The target was a Lon proteolytic domain-containing protein.

Target sequence: MKESAQIAHTVSRAILLEKDPENTFFANSKLHLHVPAGATPKDGPSGCTMITSLLSLATKRLVRKDLAMTGEVTLTGRILPIGGVKEKTIAARRSEVKTIIFPAANRRDFDELADNVKEGLDVYFVDDYSQIYELAFGSNGHSQS

Starting binder sequence: MEIYLVEVEGYLFPIPADRRSVSELLDDIRLTGFNADRVYEEDGRFYFEKEGRRFEIDLPPEFFQ

Here is the predicted structure of the unmutated complex.
Amino acid sequence: MKESAQIAHTVSRAILLEKDPENTFFANSKLHLHVPAGATPKDGPSGCTMITSLLSLATKRLVRKDLAMTGEVTLTGRILPIGGVKEKTIAARRSEVKTIIFPAANRRDFDELADNVKEGLDVYFVDDYSQIYELAFGSNGHSQS
Amino acid sequence: MEIYLVEVEGYLFPIPADRRSVSELLDDIRLTGFNADRVYEEDGRFYFEKEGRRFEIDLPPEFFQ
């Protein structure tokens, strides 16, 4: 968890330099994970979720509504496969999430789910964090309502 | 600048430690707390709702006077 947060900070800085090179938000920042007293995180938040939240703060941009994501991120920005694709899909539907992002390496796991589990979701498969950035913050002004 | 990642019920809120007005802090929490419903403030405490339930966003002690 502490190591995952440091990886997220490092990757967020690299992504911000790529996507918004004049923004120096992370140049002199330190990141701390705060767990409330009496709470013990079991699995903690995913690497891509941490990065997305940090970039939202740094850029002052809203994350796309009703978007869920999962996946651990390497120091080079690669997205690693996860376990529990079915459980995460069910949880997203229960939370009324409309769009979910999975690691590209998990496409088969998702495709093998029963149709009723997958129904009503827009799904994207990604292998690099920059693809998540475009989905979360991108110029989706071409999207039709 | 110090940034705190506050986790509540699987939701993340990256909050800068810079002292801000309640309004500014609320705006940052609303901006960065994606997938959380109805982020609001009551009596100096911050909350979000999800699936009809209310959860407190436990801020680090240094945000309280």

All structures and binding effects described here were predicted by computation, and none was measured in a laboratory.

The first candidate carried the binder edits Val6Asn and Asp58Met, and it scored below the starting design, which remained the incumbent. Val6 had rested against the target's His34, while Asp58 had shared a backbone hydrogen bond with that same histidine. The candidate could not be placed on the target with confidence, so its new contacts were unknown. Either edit might have disturbed the fit around His34.

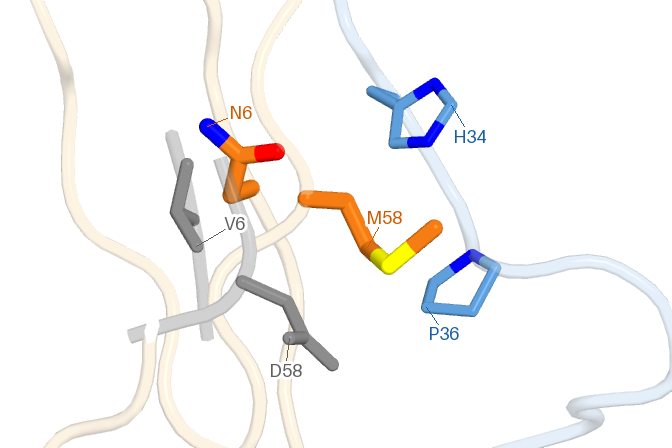
Asp58Met and Val6Asn near target His34 and Pro36, with old side chains in gray, new ones in orange and target residues in blue. Each close-up shows one of several predicted models, with close polar atoms joined by dashes; only those that persist from model to model count as bonds in the text.

Leu12Glu and Asn35Trp came next, and predicted binding was greatly improved. Leu12, on the binder's second strand, had lain against target Pro45, Thr49 and Met50; the glutamate kept only Met50. In a binder loop, Asn35 had hydrogen-bonded to the backbone of target Leu67, whereas the tryptophan leaned on Thr49. Binder Thr32 also gained a backbone hydrogen bond with target Ser53, and binder Pro14 lost touch with target Leu57. The broad indole ring may have covered the target's helix well, but neither edit was tested alone. Both were carried forward in the new incumbent.

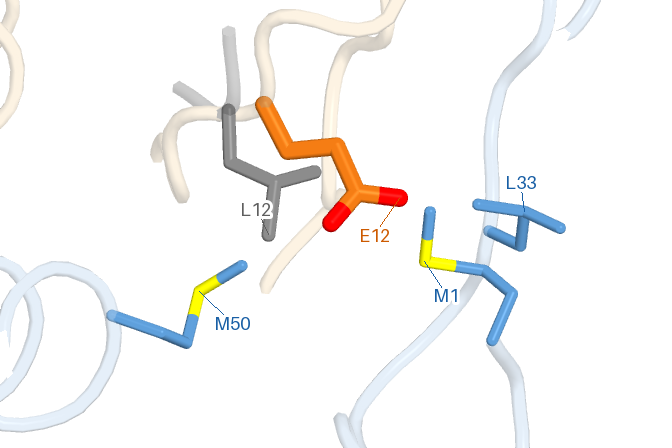
Leu12Glu with target Met1, Leu33 and Met50, the old binder overlaid on the new pose.

A candidate combining Glu2Gln and Gly10Ile scored far below the incumbent. Glu2, on the binder's first strand, had packed against target His32 and hydrogen-bonded to it. Gly10, in a loop, had only grazed the target loop from Lys42 to Pro45. No reliable pose emerged. A branched isoleucine might have crowded that loop or restricted a turn that needed glycine's flexibility, although the lost charge at position 2 could also have mattered.

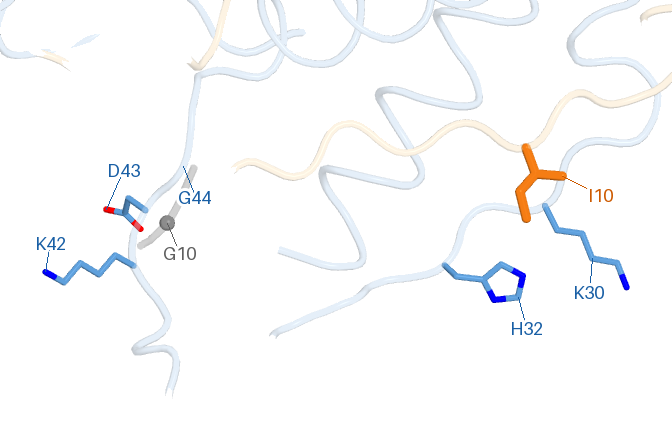
Gly10Ile overlaid on the earlier pose, with target Lys30, His32, Lys42, Asp43 and Gly44.

With Val6Leu and Pro14Leu, predicted binding was reduced. Leu6 still met target His34, and on the second strand Leu14 lay against target Met50 and Leu54, where proline had touched Ser53 and Leu54. Binder Ile3 traded target Ser29 for Leu57, binder Leu5 lost Met50, and binder Pro60 lost His34. The larger side chains seemed to have rearranged the existing packing without strengthening it.

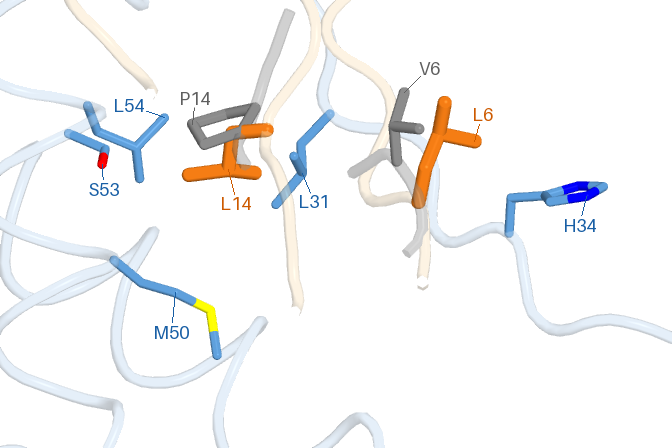
Pro14Leu and Val6Leu with target Leu31, His34, Met50, Ser53 and Leu54.

The single edit Glu7Gln scored above the incumbent. Glu7, on the first strand, had made a backbone-to-backbone hydrogen bond with target His34. Glutamine preserved that bond, settled against target Val35, Pro41 and Lys42, and added a hydrogen bond to the backbone of Lys42. The two side chains are almost the same size, but an amide can donate a hydrogen bond and a carboxylate cannot. That ability, perhaps with the removal of negative charge near target Asp43, probably explained the gain. This candidate became the incumbent.

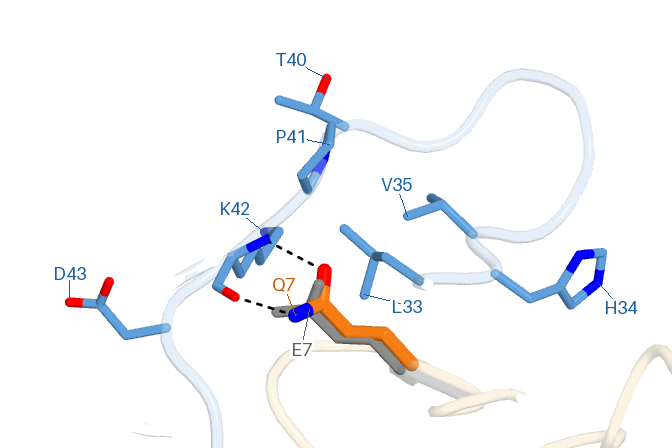
Glu7Gln with target His34, Val35, Pro41, Lys42 and Asp43.

Ile3Val reduced predicted binding. Like the isoleucine, valine packed against target Phe25 and Leu31 and paired its backbone with Lys30 and His32, joining the binder's first strand to a target strand. The only contact lost was farther along, between binder Val6 and target His34. The contacts therefore explained little, though a side chain one carbon shorter may have filled the hydrophobic site less completely.

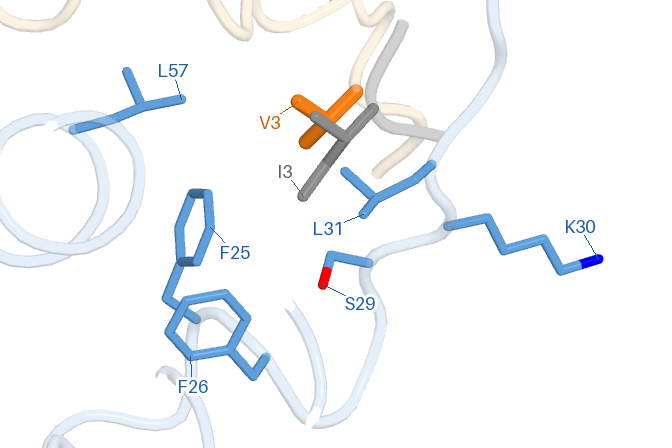
Ile3Val with target Phe25, Phe26, Lys30, Leu31 and Leu57.

At the same position, Ile3Asn scored far below the incumbent. Where isoleucine had sat against target Phe25 and Leu31, the asparagine candidate had no dependable bound arrangement. Burying an amide among nonpolar groups costs it the hydrogen bonds it makes with water, and asparagine also favors strands less than isoleucine does. Both effects could explain why this loss exceeded that with valine.

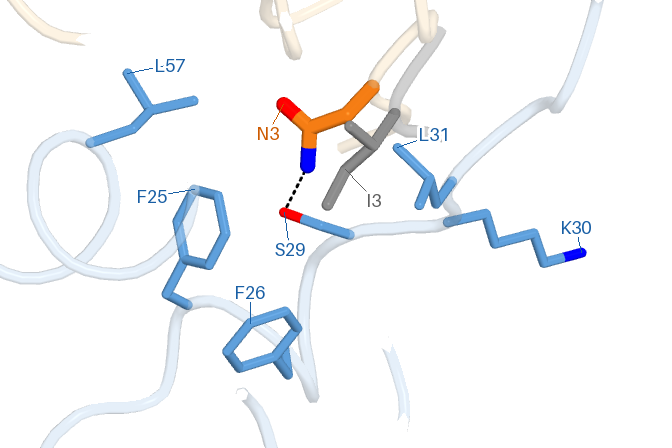
Ile3Asn with target Phe25, Phe26, Lys30, Leu31 and Leu57.

Predicted binding was also greatly reduced by Leu5Glu. Leu5 pointed from the same face of the first strand as Ile3, reaching target Leu31, Leu33 and Met50 while its backbone hydrogen-bonded to His32 and His34. With glutamate, the placement of the binder became uncertain. The likely cause was the cost of burying a charge among side chains that offered nothing to balance it.

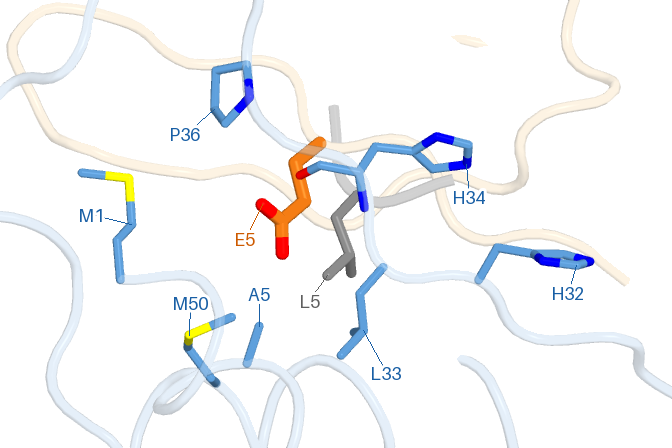
Leu5Glu with target His32, Leu33, His34 and Met50.

Tyr4Arg and Leu5His together scored far below the incumbent. Tyr4 had lain against target His32 and His34, but arginine found no lasting partner. His5 merely brushed target residues 32 to 34, without leucine's packing or backbone bonds. The binder shifted, and its Val6 and Gln7 lost their packing and backbone bond, respectively, with His34, while its Glu12 left target Gly44. A polar ring at position 5 plausibly suited the hydrophobic site poorly, as glutamate had, though the loss of tyrosine may have contributed.

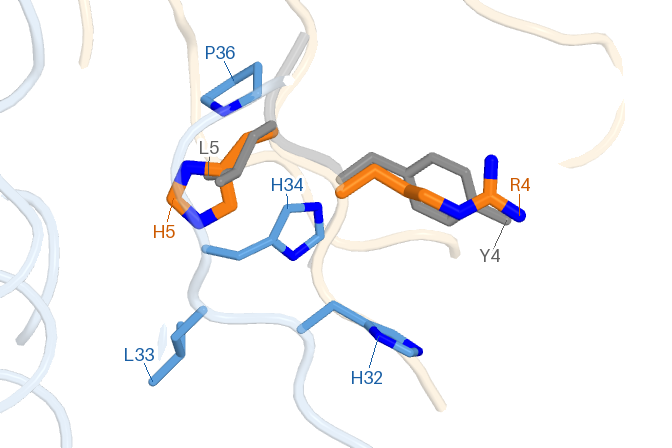
Leu5His and Tyr4Arg with target His32, Leu33, His34 and Pro36, the old binder overlaid on the new pose.

For the candidate with Asp28Asn and Phe34Ser, predicted binding was sharply reduced. On the binder's helix, Asn28 kept the aspartate's contact with target Leu57 but lacked its salt bridge to Lys60. In the following loop, Phe34 had spread over target Thr49, Thr52, Ser53, Val63 and Met69, whereas serine scarcely reached Val63. The pose moved, and binder residues 3, 5, 7 and 12 gained or lost partners. Removing a charge pair and a large aromatic anchor at once left the share of each unresolved.

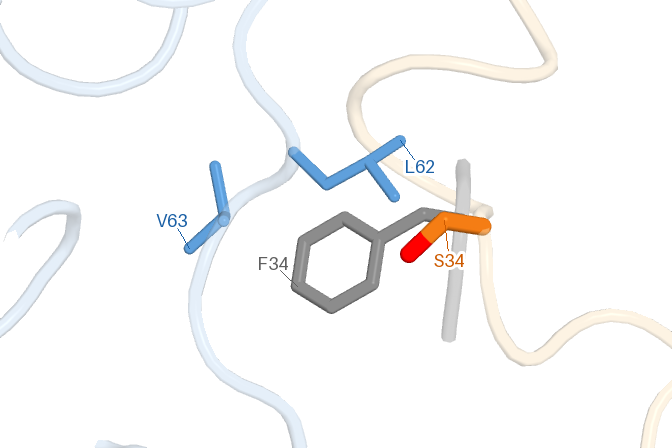
Phe34Ser with target Leu62 and Val63, the old binder overlaid on the new pose.

The pairing of Leu31Ser with Pro60Gln scored far below the incumbent. Leu31, on the binder's helix, had packed against target Ser56, Lys60 and Leu62 and shared a backbone hydrogen bond with Ser56. Pro60, in a binder loop, had rested on target His34. The candidate yielded no trustworthy pose. Polar residues had replaced nonpolar ones at two separate sites, and either exchange might have been enough.

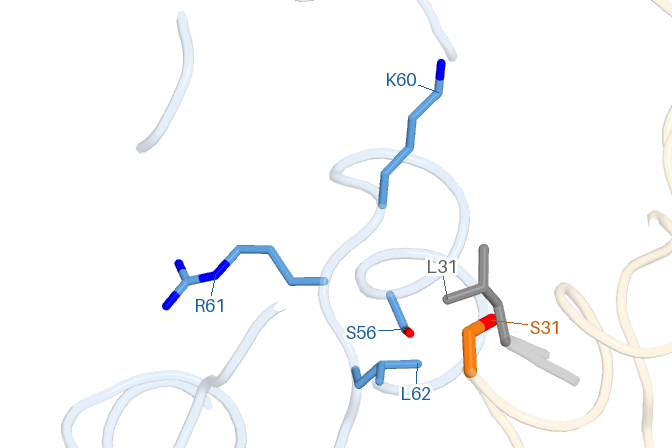
Leu31Ser with target Ser56, Lys60, Arg61 and Leu62.

Leu31Val, tested alone, greatly reduced predicted binding. Valine touched target Ser56 and Leu57, but the contacts with Lys60 and Leu62 and the hydrogen bond to Ser56 were gone. Binder Thr32 stopped packing on target Ser53, and new contacts from binder Ile3 to target Phe26 and binder Pro16 to target Phe25 did not compensate. Hydrophobicity alone appeared insufficient: valine has a shorter reach than leucine and fits less comfortably in a helix.

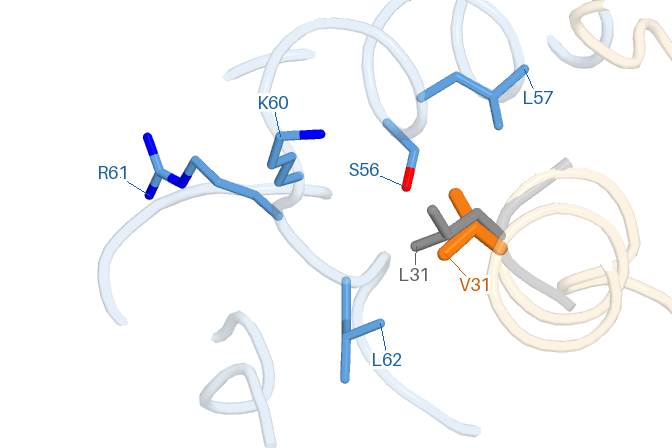
Leu31Val with target Ser56, Leu57, Lys60, Arg61 and Leu62.

Another candidate joined Val6Ala with Glu9Met and scored far below the incumbent. Val6 had lain against target His34, and Glu9, in a binder loop, had only skimmed target Lys42. The binder's position could not be established with confidence. Alanine offers less surface than valine and less support for a strand, but the effect of replacing the loop's charge with methionine could not be separated from this.

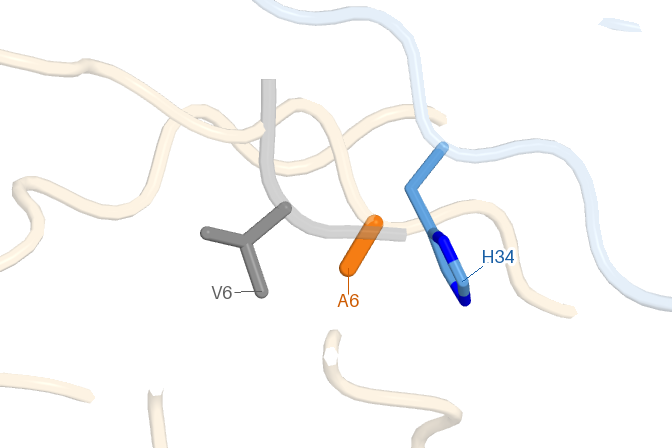
Val6Ala with target His34.

With Ile3Pro, predicted binding was greatly reduced. Isoleucine had supplied both packing against target Phe25 and Leu31 and backbone bonds to Lys30 and His32, and without it no credible pose was found. Proline lacks a backbone amide hydrogen and bends strands, so it probably disrupted the pairing as well as filling the hydrophobic site poorly.

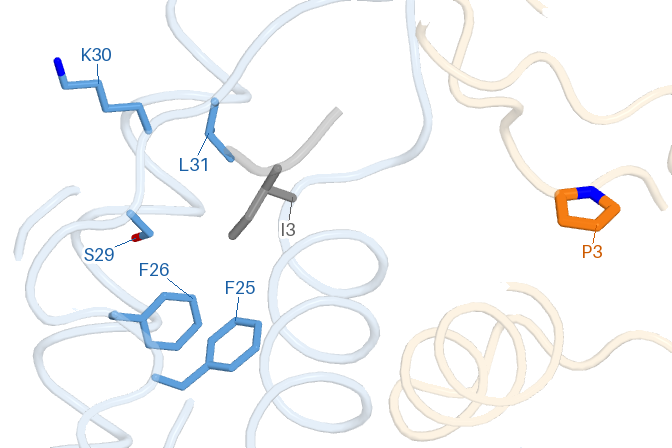
Ile3Pro overlaid on the earlier pose, with target Phe25, Phe26, Ser29, Lys30 and Leu31.

Leu31Ala scored far below the incumbent. Its methyl group hardly reached target Ser56 and Leu62, against which leucine had packed. Binder Asp28 lost its salt bridge to target Lys60, while binder Pro14 picked up target Leu57. Because alanine suits helices well, this result suggested that side-chain reach was the main need at position 31, in keeping with the valine and serine candidates.

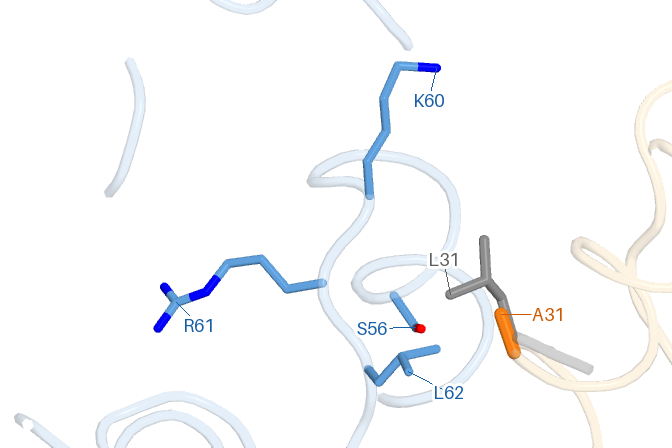
Leu31Ala with target Ser56, Lys60, Arg61 and Leu62.

When Tyr4Ser was combined with Phe34Ser, predicted binding was again greatly reduced. Ser4 made only a glancing contact with target His32, where tyrosine had covered His32 and His34. Ser34 just brushed target Leu62, Val63 and Lys65, giving up phenylalanine's broad footprint. Binder Glu2 lost its hydrogen bond to His32, and binder Glu12 and Pro14 parted from target Gly44 and Met50, respectively. Both rings probably provided useful surface, although neither was ever removed alone.

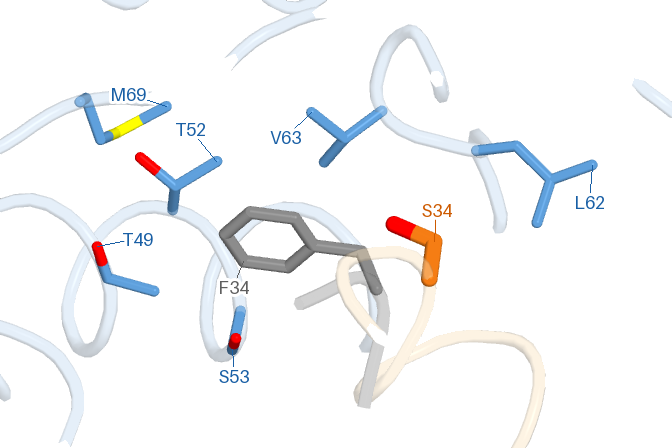
Phe34Ser with target Thr49, Thr52, Ser53, Leu62, Val63 and Met69.

Pro60Leu scored far below the incumbent. Proline had packed against target His34, and the leucine candidate could not be reliably positioned. That modest contact did not obviously account for so large a loss. Since glutamine here had also been part of a poorly scoring candidate, proline's rigid ring may have helped to shape the binder's loop.

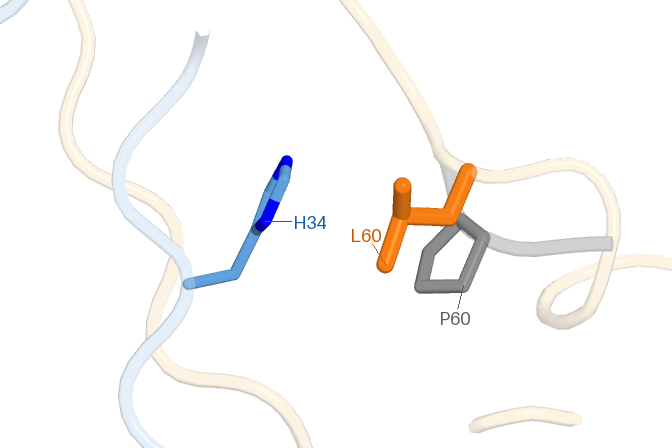
Pro60Leu with target His34.

The best design overall was thus the incumbent carrying Glu7Gln, Leu12Glu and Asn35Trp. It scored far above the starting design, and its interface was predicted with confidence.

Final binder sequence: MEIYLVQVEGYEFPIPADRRSVSELLDDIRLTGFWADRVYEEDGRFYFEKEGRRFEIDLPPEFFQ

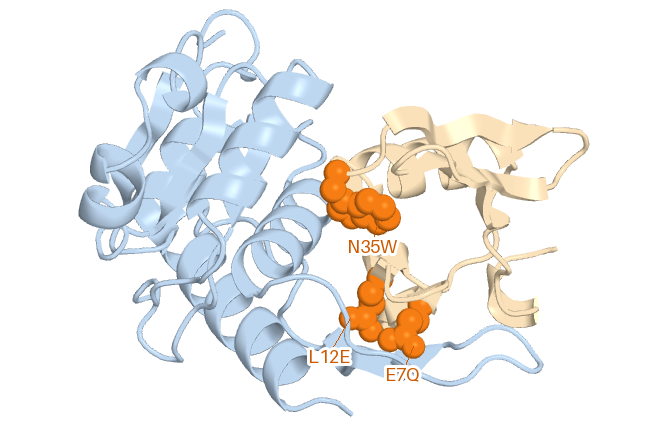
The whole final complex, with the target in pale blue, the binder in pale orange and the side chains that differ from the start as orange spheres.

The predictions favored a binder whose first strand paired with the target's backbone from Asn28 to His34. That strand did best with full-sized aliphatic side chains, Ile3 against target Phe25 and Leu31 and Leu5 against target Leu31, Leu33 and Met50, and with the neutral amide of Gln7 reaching the backbone of target Lys42. Around target His32 and His34, they favored keeping binder Pro60 and, on the weaker evidence of paired edits, Glu2, Tyr4, Val6 and Asp58.

On the target's helical surface and the loop beside it, the predictions favored the reach of binder Leu31 toward Ser56, Lys60 and Leu62. Paired edits also supported an aromatic ring at binder position 34, an acid at 28 facing target Lys60, and the combination of Glu12 with Trp35. The changes to avoid were polar or charged side chains at binder positions 3 and 5, proline at 3, shorter side chains at 3 and 31, and the loss of Pro60 or of the rings at 4 and 34.